User: A leucine on one helix of my target is surrounded by side chains from both halves of an antibody Fv. The target is an HPr domain-containing protein from Fictibacillus, and I want to understand what suits this site.

Target sequence: MKTYCFLQEKMNSRTISKLVHKANEFEECQIYFEFDNCQMNAKSMLSMSKLSGMAGLCCITAQGQDQQDALEGIREICAGKLV

Starting Fv: VH: QVQLQESGPGLVKPSQTLSLTCSFSGFSLSSNRNAVGWIRQPSGKGLEWLAHIFPGDDNWYNPSLKSRLTISKDTSKNQVSLKITSVTAADTAVYFCARADLRLVALDSWGQGTLVTVSS VL: DIQMTQSTSSLSASVGDRVTITCRASQSVSREVNWYQQKPGKAVKLLIYWASKLQSGVPSRFSGSGSGTDYTLTISSLQQEDFATYFCQQTWGTALTFGQGTKLEIK

Predicted complex (target, then binder):
Amino acid sequence: MKTYCFLQEKMNSRTISKLVHKANEFEECQIYFEFDNCQMNAKSMLSMSKLSGMAGLCCITAQGQDQQDALEGIREICAGKLV
Amino acid sequence: QVQLQESGPGLVKPSQTLSLTCSFSGFSLSSNRNAVGWIRQPSGKGLEWLAHIFPGDDNWYNPSLKSRLTISKDTSKNQVSLKITSVTAADTAVYFCARADLRLVALDSWGQGTLVTVSS
Amino acid sequence: DIQMTQSTSSLSASVGDRVTITCRASQSVSREVNWYQQKPGKAVKLLIYWASKLQSGVPSRFSGSGSGTDYTLTISSLQQEDFATYFCQQTWGTALTFGQGTKLEIK
Repeated sequence: MKTYCFLQEKMNSRTISKLVHKANEFEECQIYFEFDNCQMNAKSMLSMSKLSGMAGLCCITAQGQDQQDALEGIREICAGKLV
Repeated sequence: QVQLQESGPGLVKPSQTLSLTCSFSGFSLSSNRNAVGWIRQPSGKGLEWLAHIFPGDDNWYNPSLKSRLTISKDTSKNQVSLKITSVTAADTAVYFCARADLRLVALDSWGQGTLVTVSS
Repeated sequence: DIQMTQSTSSLSASVGDRVTITCRASQSVSREVNWYQQKPGKAVKLLIYWASKLQSGVPSRFSGSGSGTDYTLTISSLQQEDFATYFCQQTWGTALTFGQGTKLEIK
């Protein structure tokens, strides 16, 4: 299952941390970010560190149990609705 | 130039808490480009990741050891500390701290390591 | 956790040889593999990041390649200073893991 998110601000460490923690709530779901032909594991802080300082269109993929809830939670953080 | 140096007790008795300090220069934890991690190596064995501290006080631990580990920082002193509770002989190792360059996604600078022996 | 396996623990070679060290991940790590050099009494040194990118200050005789689960470090012409232990590492997983190491010894 895929969704898209437009990151309107440069990604910072706090937002990346929130995304990684949210992704880790979904133990039986694999979650990936794709940006500028780079793929990242949403559950890995080091993998996701590649988003630092970037803005623009992201593709987010979730595969597994609760994949729709996972994508919804991730999109809410990307949109800045959750603090 | 980036430099890191570990300091620790050398010898620790079983069941005690092991405390380690990483002192560094040439970068700052207030920058969002740096994380500091701890890695250990038992004699004649491979490297085992222990923990990382990321910008914004985000701490990540090796799941197999998480209940015994605490990583913390003092940004004004350029120091990162690691505590390991309830140590056993299995915790005898050389302990390294390293800077993770978050642009490279790699441990690009390491300390020389400090030996900690757990013995009665 | 993602296991990184270096099937060769020790390798003997002569100065001038081409040396290849292999590393296999227990699952795909999407080229998030680093290579390190360890010598006794010295700080561990980063050689290669993102499977194939050469770290600043590392001689061009070092190169990395691979994808998916299979990765290699190559030294194109072995020098006296290259005798060391080499570790692969993945950064894809939630936990960082290293290979067991390959010790390169002079023949």

Model: That leucine is L46, and VH F54, VH V105, VL T91 and VL L96 all rest against it. Binder residues carry VH or VL, and all others are the target's. Numbering runs sequentially along each chain, without an antibody scheme. Every structure and every effect on binding here is computed, not measured.

User: The first candidate is VH V105->Q/VL G93->Y. The valine touches target L46 and K50, and the glycine backbone hydrogen bonds to S44. In which direction does this push binding?

Model: Sharply downward, in the prediction. No reliable bound arrangement emerges. A polar amide may suit L46 poorly, or tyrosine may crowd the loop beside S44, but the two effects cannot be separated.

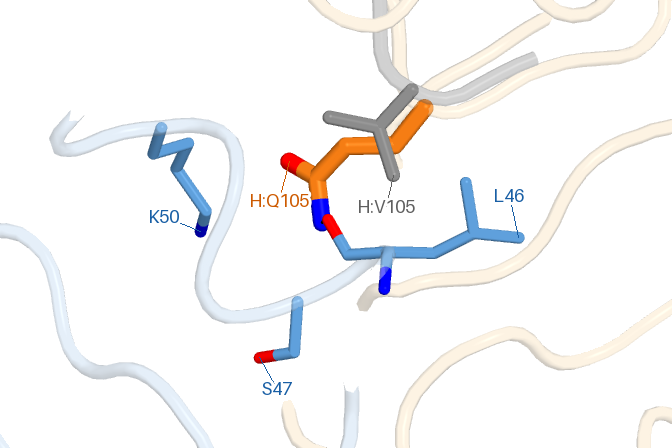
VH V105->Q beside target L46, S47 and K50, with the old side chain gray, the new one orange and target residues blue. These views use one predicted model apiece and draw its polar contacts as dashes; the text goes by what most predictions agree on, which may be fewer bonds.

User: VL S30 hydrogen bonds to target Q39. VL W92 lies across Y32, Q39, M40 and N41, its backbone bonding to N41 and S44. How does VL S30->R/VL W92->F look?

Model: Very poor; predicted binding deteriorates greatly, and the Fv's placement is uncertain. Phenylalanine may cover too little of that broad patch, though the bulky arginine could also be responsible.

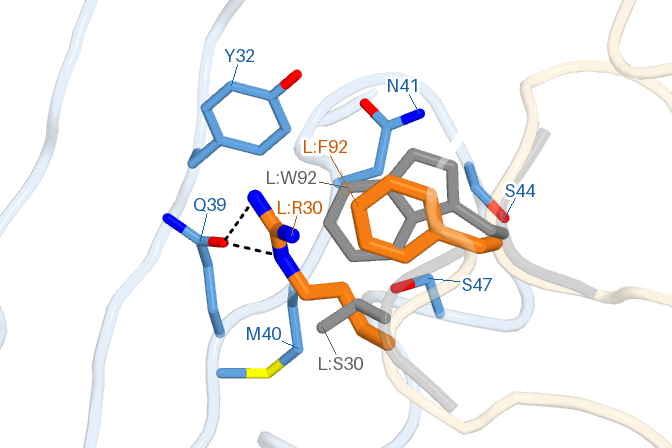
VL S30->R/VL W92->F near target Y32, Q39, M40 and N41.

User: VH F54 contacts target M45 and L46, and VL L96 also meets L46. Is VH F54->D/VL L96->A predicted to improve on the running best?

Model: No, it is a step backward, with no dependable complex to inspect. Both edits remove nonpolar surface around L46, which plausibly explains the loss.

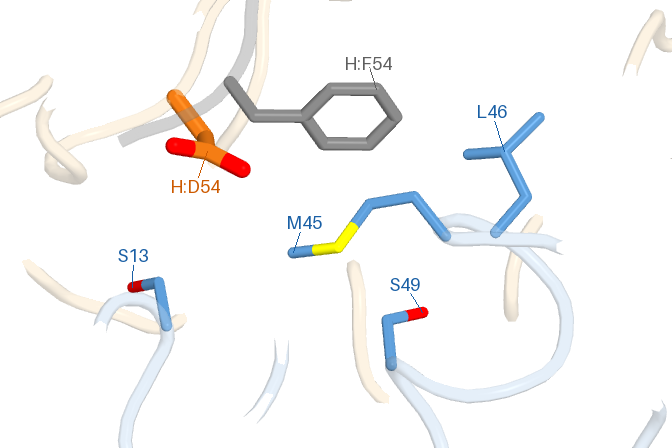
VH F54->D next to target M45 and L46.

User: VL E32 touches and hydrogen bonds to target S47, and forms a salt bridge with K50. Which way does VL E32->N move binding?

Model: Far downward, as modelled, so the starting design remains the running best. The new contacts are unresolved, but a neutral asparagine cannot keep the salt bridge, which may matter in this background.

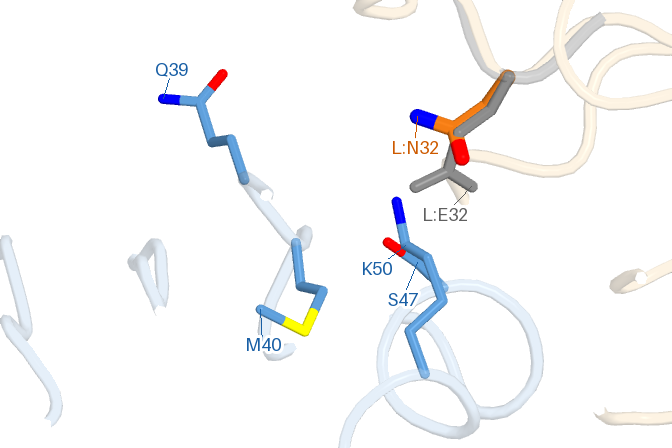
VL E32->N overlaid on the earlier design's pose, with target Q39, S47 and K50.

User: VH D58 sits against target S17 and hydrogen bonds to S17 and H21. How does VH D58->I/VL E32->N, repeating that last edit, look?

Model: Very promising: predicted binding improves greatly, and this becomes the running best. VH I58 rests on S17 and M45, while VL N32 hydrogen bonds to S47 and the Q39 backbone. VL W50 also gains contact with C38.

Only the isoleucine distinguishes this candidate from the previous one, so it accounts for the reversal, perhaps by replacing a charge at the edge of a nonpolar patch. Whether the asparagine helps alongside it is unknown.

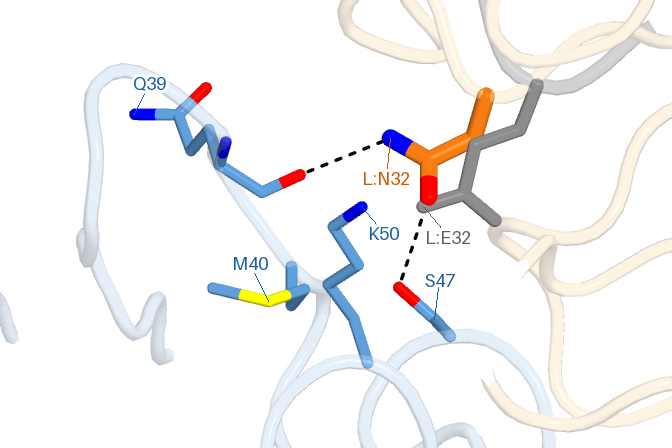
VL E32->N among target Q39, M40, S47 and K50.

User: VH W60 now contacts target V20 and M45, while VH A100 only grazes L46. Is VH W60->F/VH A100->I an improvement?

Model: No, a large predicted step backward, without a trustworthy bound structure. The smaller ring may leave V20 and M45 less covered, or the isoleucine may not fit.

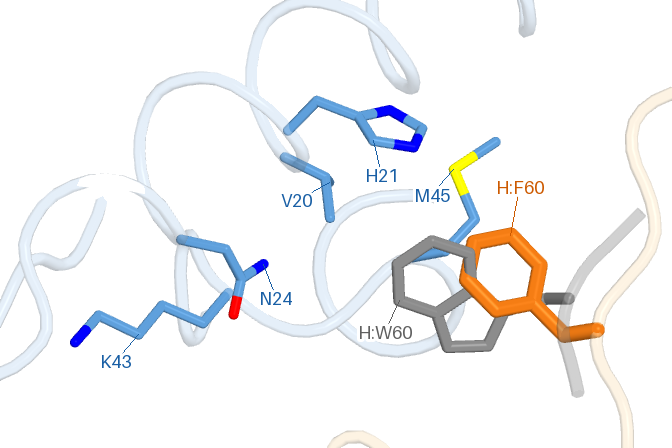
VH W60->F near target V20, H21 and M45.

User: VH F54 lies on target M45 and L46, and VL T94 against K43. Where does VH F54->M/VL T94->I push binding?

Model: Steeply downward, by prediction. Both new side chains keep those partners, but hydrogen bonds from VL N32 to S47 and from the VL T91 backbone to S44 disappear. Flexible methionine may brace the interface less well than a ring, although the isoleucine could contribute.

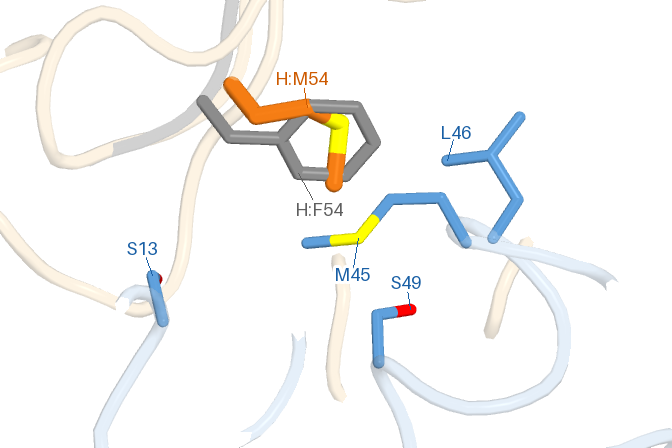
VH F54->M beside target M45 and L46.

User: VH G56 just brushes target R14, and VL W92 spans Y32 and Q39 through N41. How does VH G56->Q/VL W92->T look?

Model: Poor; computed binding falls a long way, and no clear docking emerges. Threonine is probably too small to replace the indole on those strands, and losing glycine may strain the VH loop.

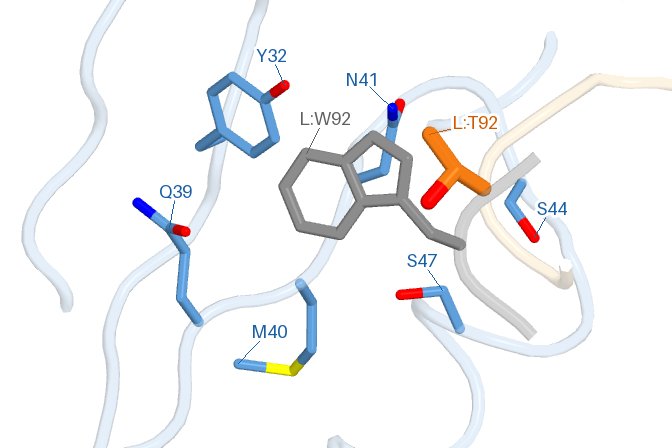
VL W92->T with target Y32, Q39, M40 and N41.

User: VH L102 touches target S49, and VL S30 contacts and hydrogen bonds to Q39. Is VH L102->Y/VL S30->G expected to beat the running best?

Model: No, it is expected to fall far behind. The tyrosine meets S49 and S52 and hydrogen bonds to S13, but the glycine makes no lasting contact, and VL N32 loses both its hydrogen bonds to the target. The VL losses seem to outweigh the VH gains.

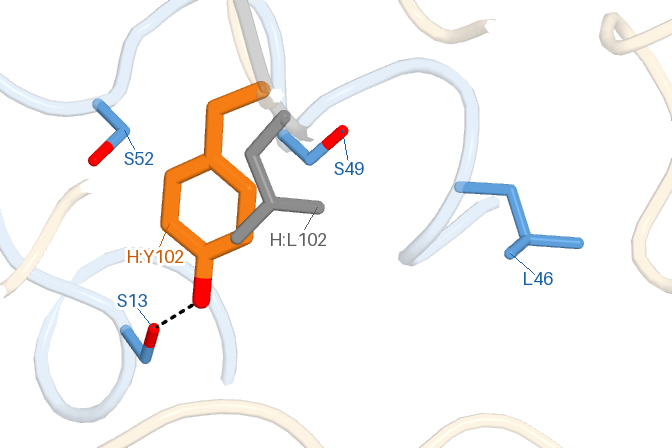
VH L102->Y near target S13, S49 and S52.

User: In which direction does VH F54->N, alone, push binding? It replaces the ring on target M45 and L46.

Model: Strongly downward, in the prediction, leaving the complex ill defined. This single edit shows that the position matters, probably because a small polar amide cannot cover two nonpolar side chains.

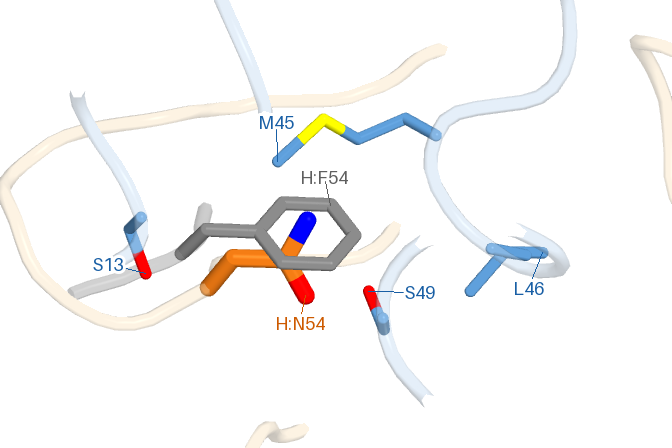
VH F54->N alongside target M45 and L46.

User: VH I58 leans on target S17 and M45. How does VH I58->N look?

Model: Poor; predicted binding deteriorates badly, with no reliable contacts to read. Asparagine resembles the original aspartate without its charge, so the isoleucine's benefit likely comes from nonpolar packing and not just from neutrality.

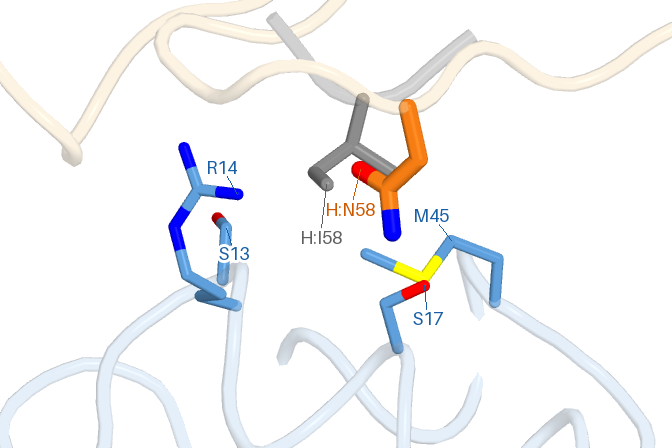
VH I58->N overlaid on the earlier design's pose, with target S13, R14, S17 and M45.

User: VH V105 touches target L46, S49 and K50. Is VH V105->E predicted to be an improvement?

Model: No, a long step backward, and the binding geometry is uncertain. Although K50 offers an opposite charge, burying a carboxylate beside L46 probably costs too much. The earlier glutamine candidate is consistent with a nonpolar preference here.

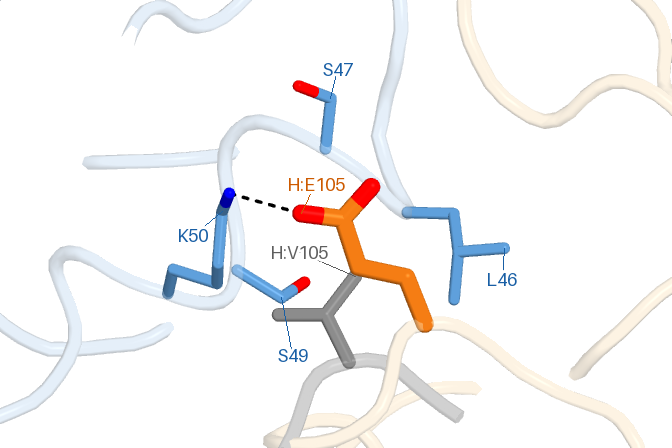
VH V105->E near target L46, S49 and K50.

User: Returning to the ring against target M45 and L46, which way does VH F54->Y move binding?

Model: Upward, as predicted, and the tyrosine joins the running best. It keeps M45 and hydrogen bonds to the L46 backbone. Nearby, VH H52 gains contact with L46, and VH I58 trades M45 for S13 and R14. Keeping the aromatic ring while adding a hydroxyl seems to suit this spot.

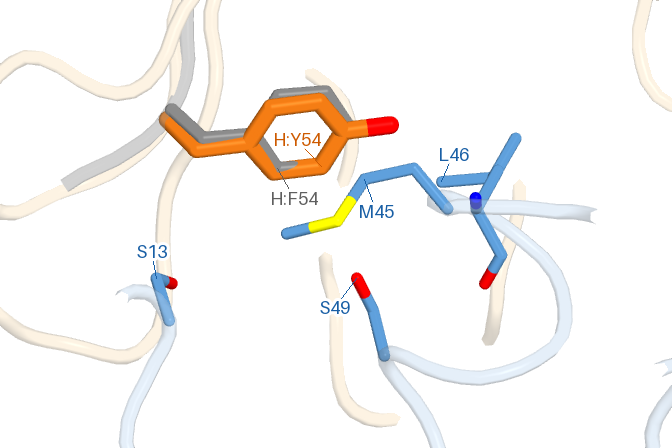
VH F54->Y with target S13, M45, L46 and S49.

User: That tyrosine holds target M45 and L46, while VL N32 bonds to S47 and the Q39 backbone. How does VH Y54->D/VL N32->Q look?

Model: Poor; modelled binding drops substantially. Glutamine preserves both hydrogen bonds, whereas aspartate scarcely reaches S13 and M45. The missing ring is the likelier cause, though this pair does not isolate it.

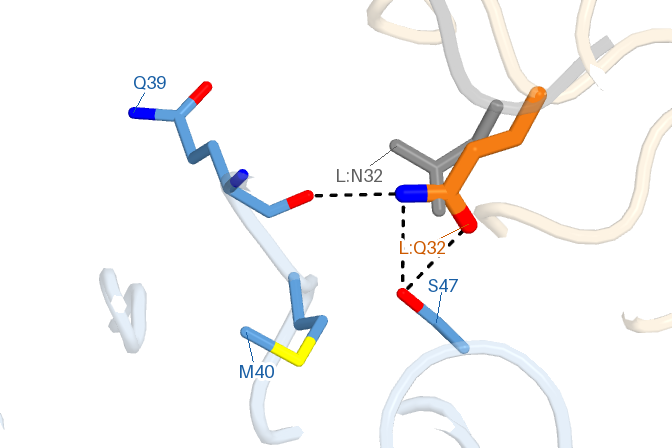
VL N32->Q beside target Q39, M40 and S47.

User: VL T91 touches target L46 and bonds through its backbone to S44, and VL W92 covers Y32 and Q39 through N41. Does VL T91->N/VL W92->N improve on the running best?

Model: No, it is predicted to be much worse. VL N91 retains the threonine's contacts, but VL N92 keeps only the backbone bond to N41. Losing the tryptophan's broad packing is a plausible explanation.

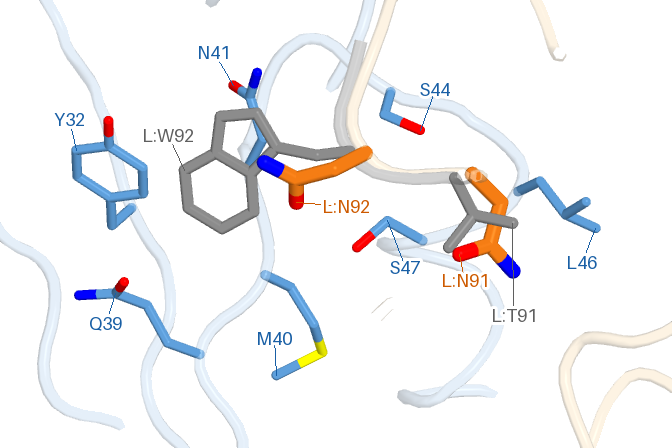
VL T91->N/VL W92->N among target Y32, Q39, N41, S44 and L46.

User: With VH Y54 at target M45 and L46, and VH L102 on S49, where does VH Y54->R/VH L102->I push binding?

Model: Far downward, by prediction, and the Fv finds no convincing placement. Arginine brings charge and flexibility where rings have fared best, though the isoleucine's branching might also disturb its loop.

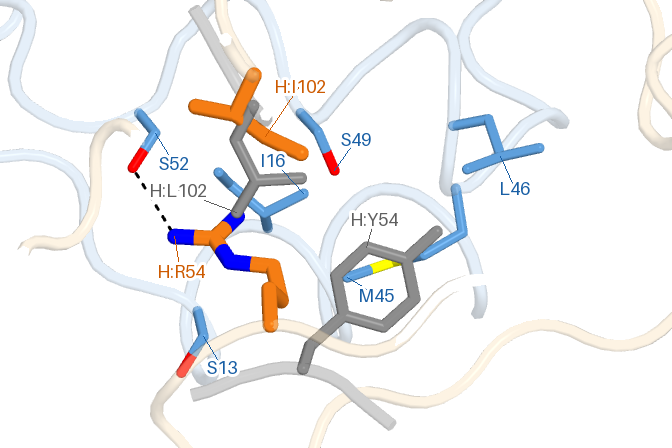
VH Y54->R/VH L102->I near target S13, M45, L46 and S49.

User: VL T91 still meets target L46 and S44, and VL T94 now hydrogen bonds to the K43 backbone. How does VL T91->L/VL T94->P look?

Model: Promising: predicted binding improves, and both edits enter the running best. The leucine keeps the L46 contact and the backbone bond to S44, while the proline only skims K43 and S44. VH Y54 loses its bond to L46, and VH L102 leaves S49, so the contacts do not explain the gain. Leucine may match L46 better, or proline may stiffen the loop, but neither can take sole credit.

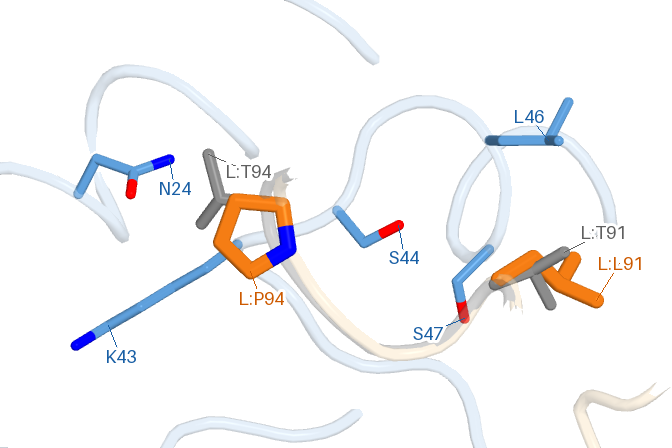
VL T91->L/VL T94->P beside target K43, S44 and L46.

User: VL S30 bonds to target Q39, and VL W92 still spans Y32 and Q39 through N41. Is VL S30->R/VL W92->Y predicted to be an improvement?

Model: No, a large step backward. Arginine keeps the Q39 hydrogen bond and reaches Y32, but the tyrosine holds only N41. Reduced coverage of the strands is again a likely cause, although the arginine's share is unknown.

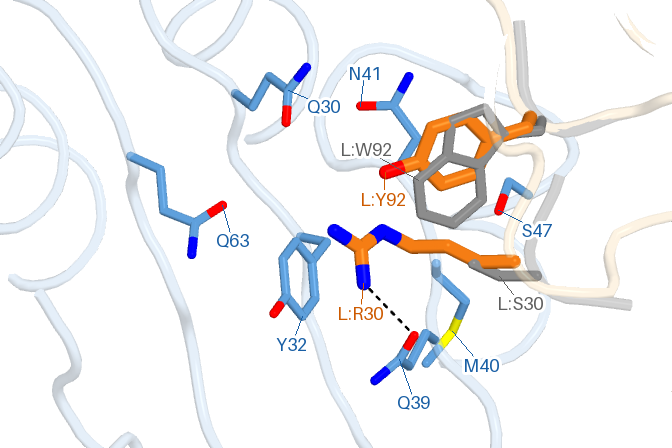
VL S30->R/VL W92->Y with target Y32, Q39, M40 and N41.

User: Which design is best overall, and what does this target want from a binder?

Model: The best carries VH F54->Y/VH D58->I/VL E32->N/VL T91->L/VL T94->P. It is predicted to bind far better than the start, with a confidently modelled interface.

Final Fv: VH: QVQLQESGPGLVKPSQTLSLTCSFSGFSLSSNRNAVGWIRQPSGKGLEWLAHIYPGDINWYNPSLKSRLTISKDTSKNQVSLKITSVTAADTAVYFCARADLRLVALDSWGQGTLVTVSS VL: DIQMTQSTSSLSASVGDRVTITCRASQSVSRNVNWYQQKPGKAVKLLIYWASKLQSGVPSRFSGSGSGTDYTLTISSLQQEDFATYFCQQLWGPALTFGQGTKLEIK

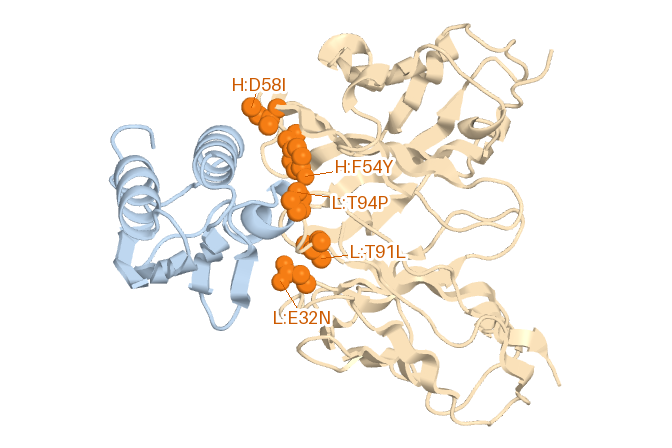
The whole final complex, with the target pale blue, the binder pale orange and side chains that differ from the start as orange spheres.

The predictions favor a largely nonpolar enclosure around target M45 and L46 and the neighboring helix. Single edits give the firmest support: an aromatic ring at VH 54, preferably tyrosine, isoleucine at VH 58 near S17, and valine at VH 105. Paired edits suggest keeping VH W60 over V20 and M45, keeping VL L96 against L46, and using VL L91 together with VL P94.

Along the target's strands, they favor the broad indole of VL W92. Every candidate replacing it fares much worse, though each carries a second edit. Polar contacts complete the site: VL S30 bonds to Q39, VL N32 to Q39 and S47, and the backbones of VL L91 and VL G93 to S44. The asparagine is favored only in designs that also have VH I58.

The predictions argue against charged or amide side chains at VH 54, VH 58 and VH 105, against shrinking VH W60 or VL W92, and against gaining peripheral contacts at the expense of the hydrogen bonds to Q39, S44 and S47.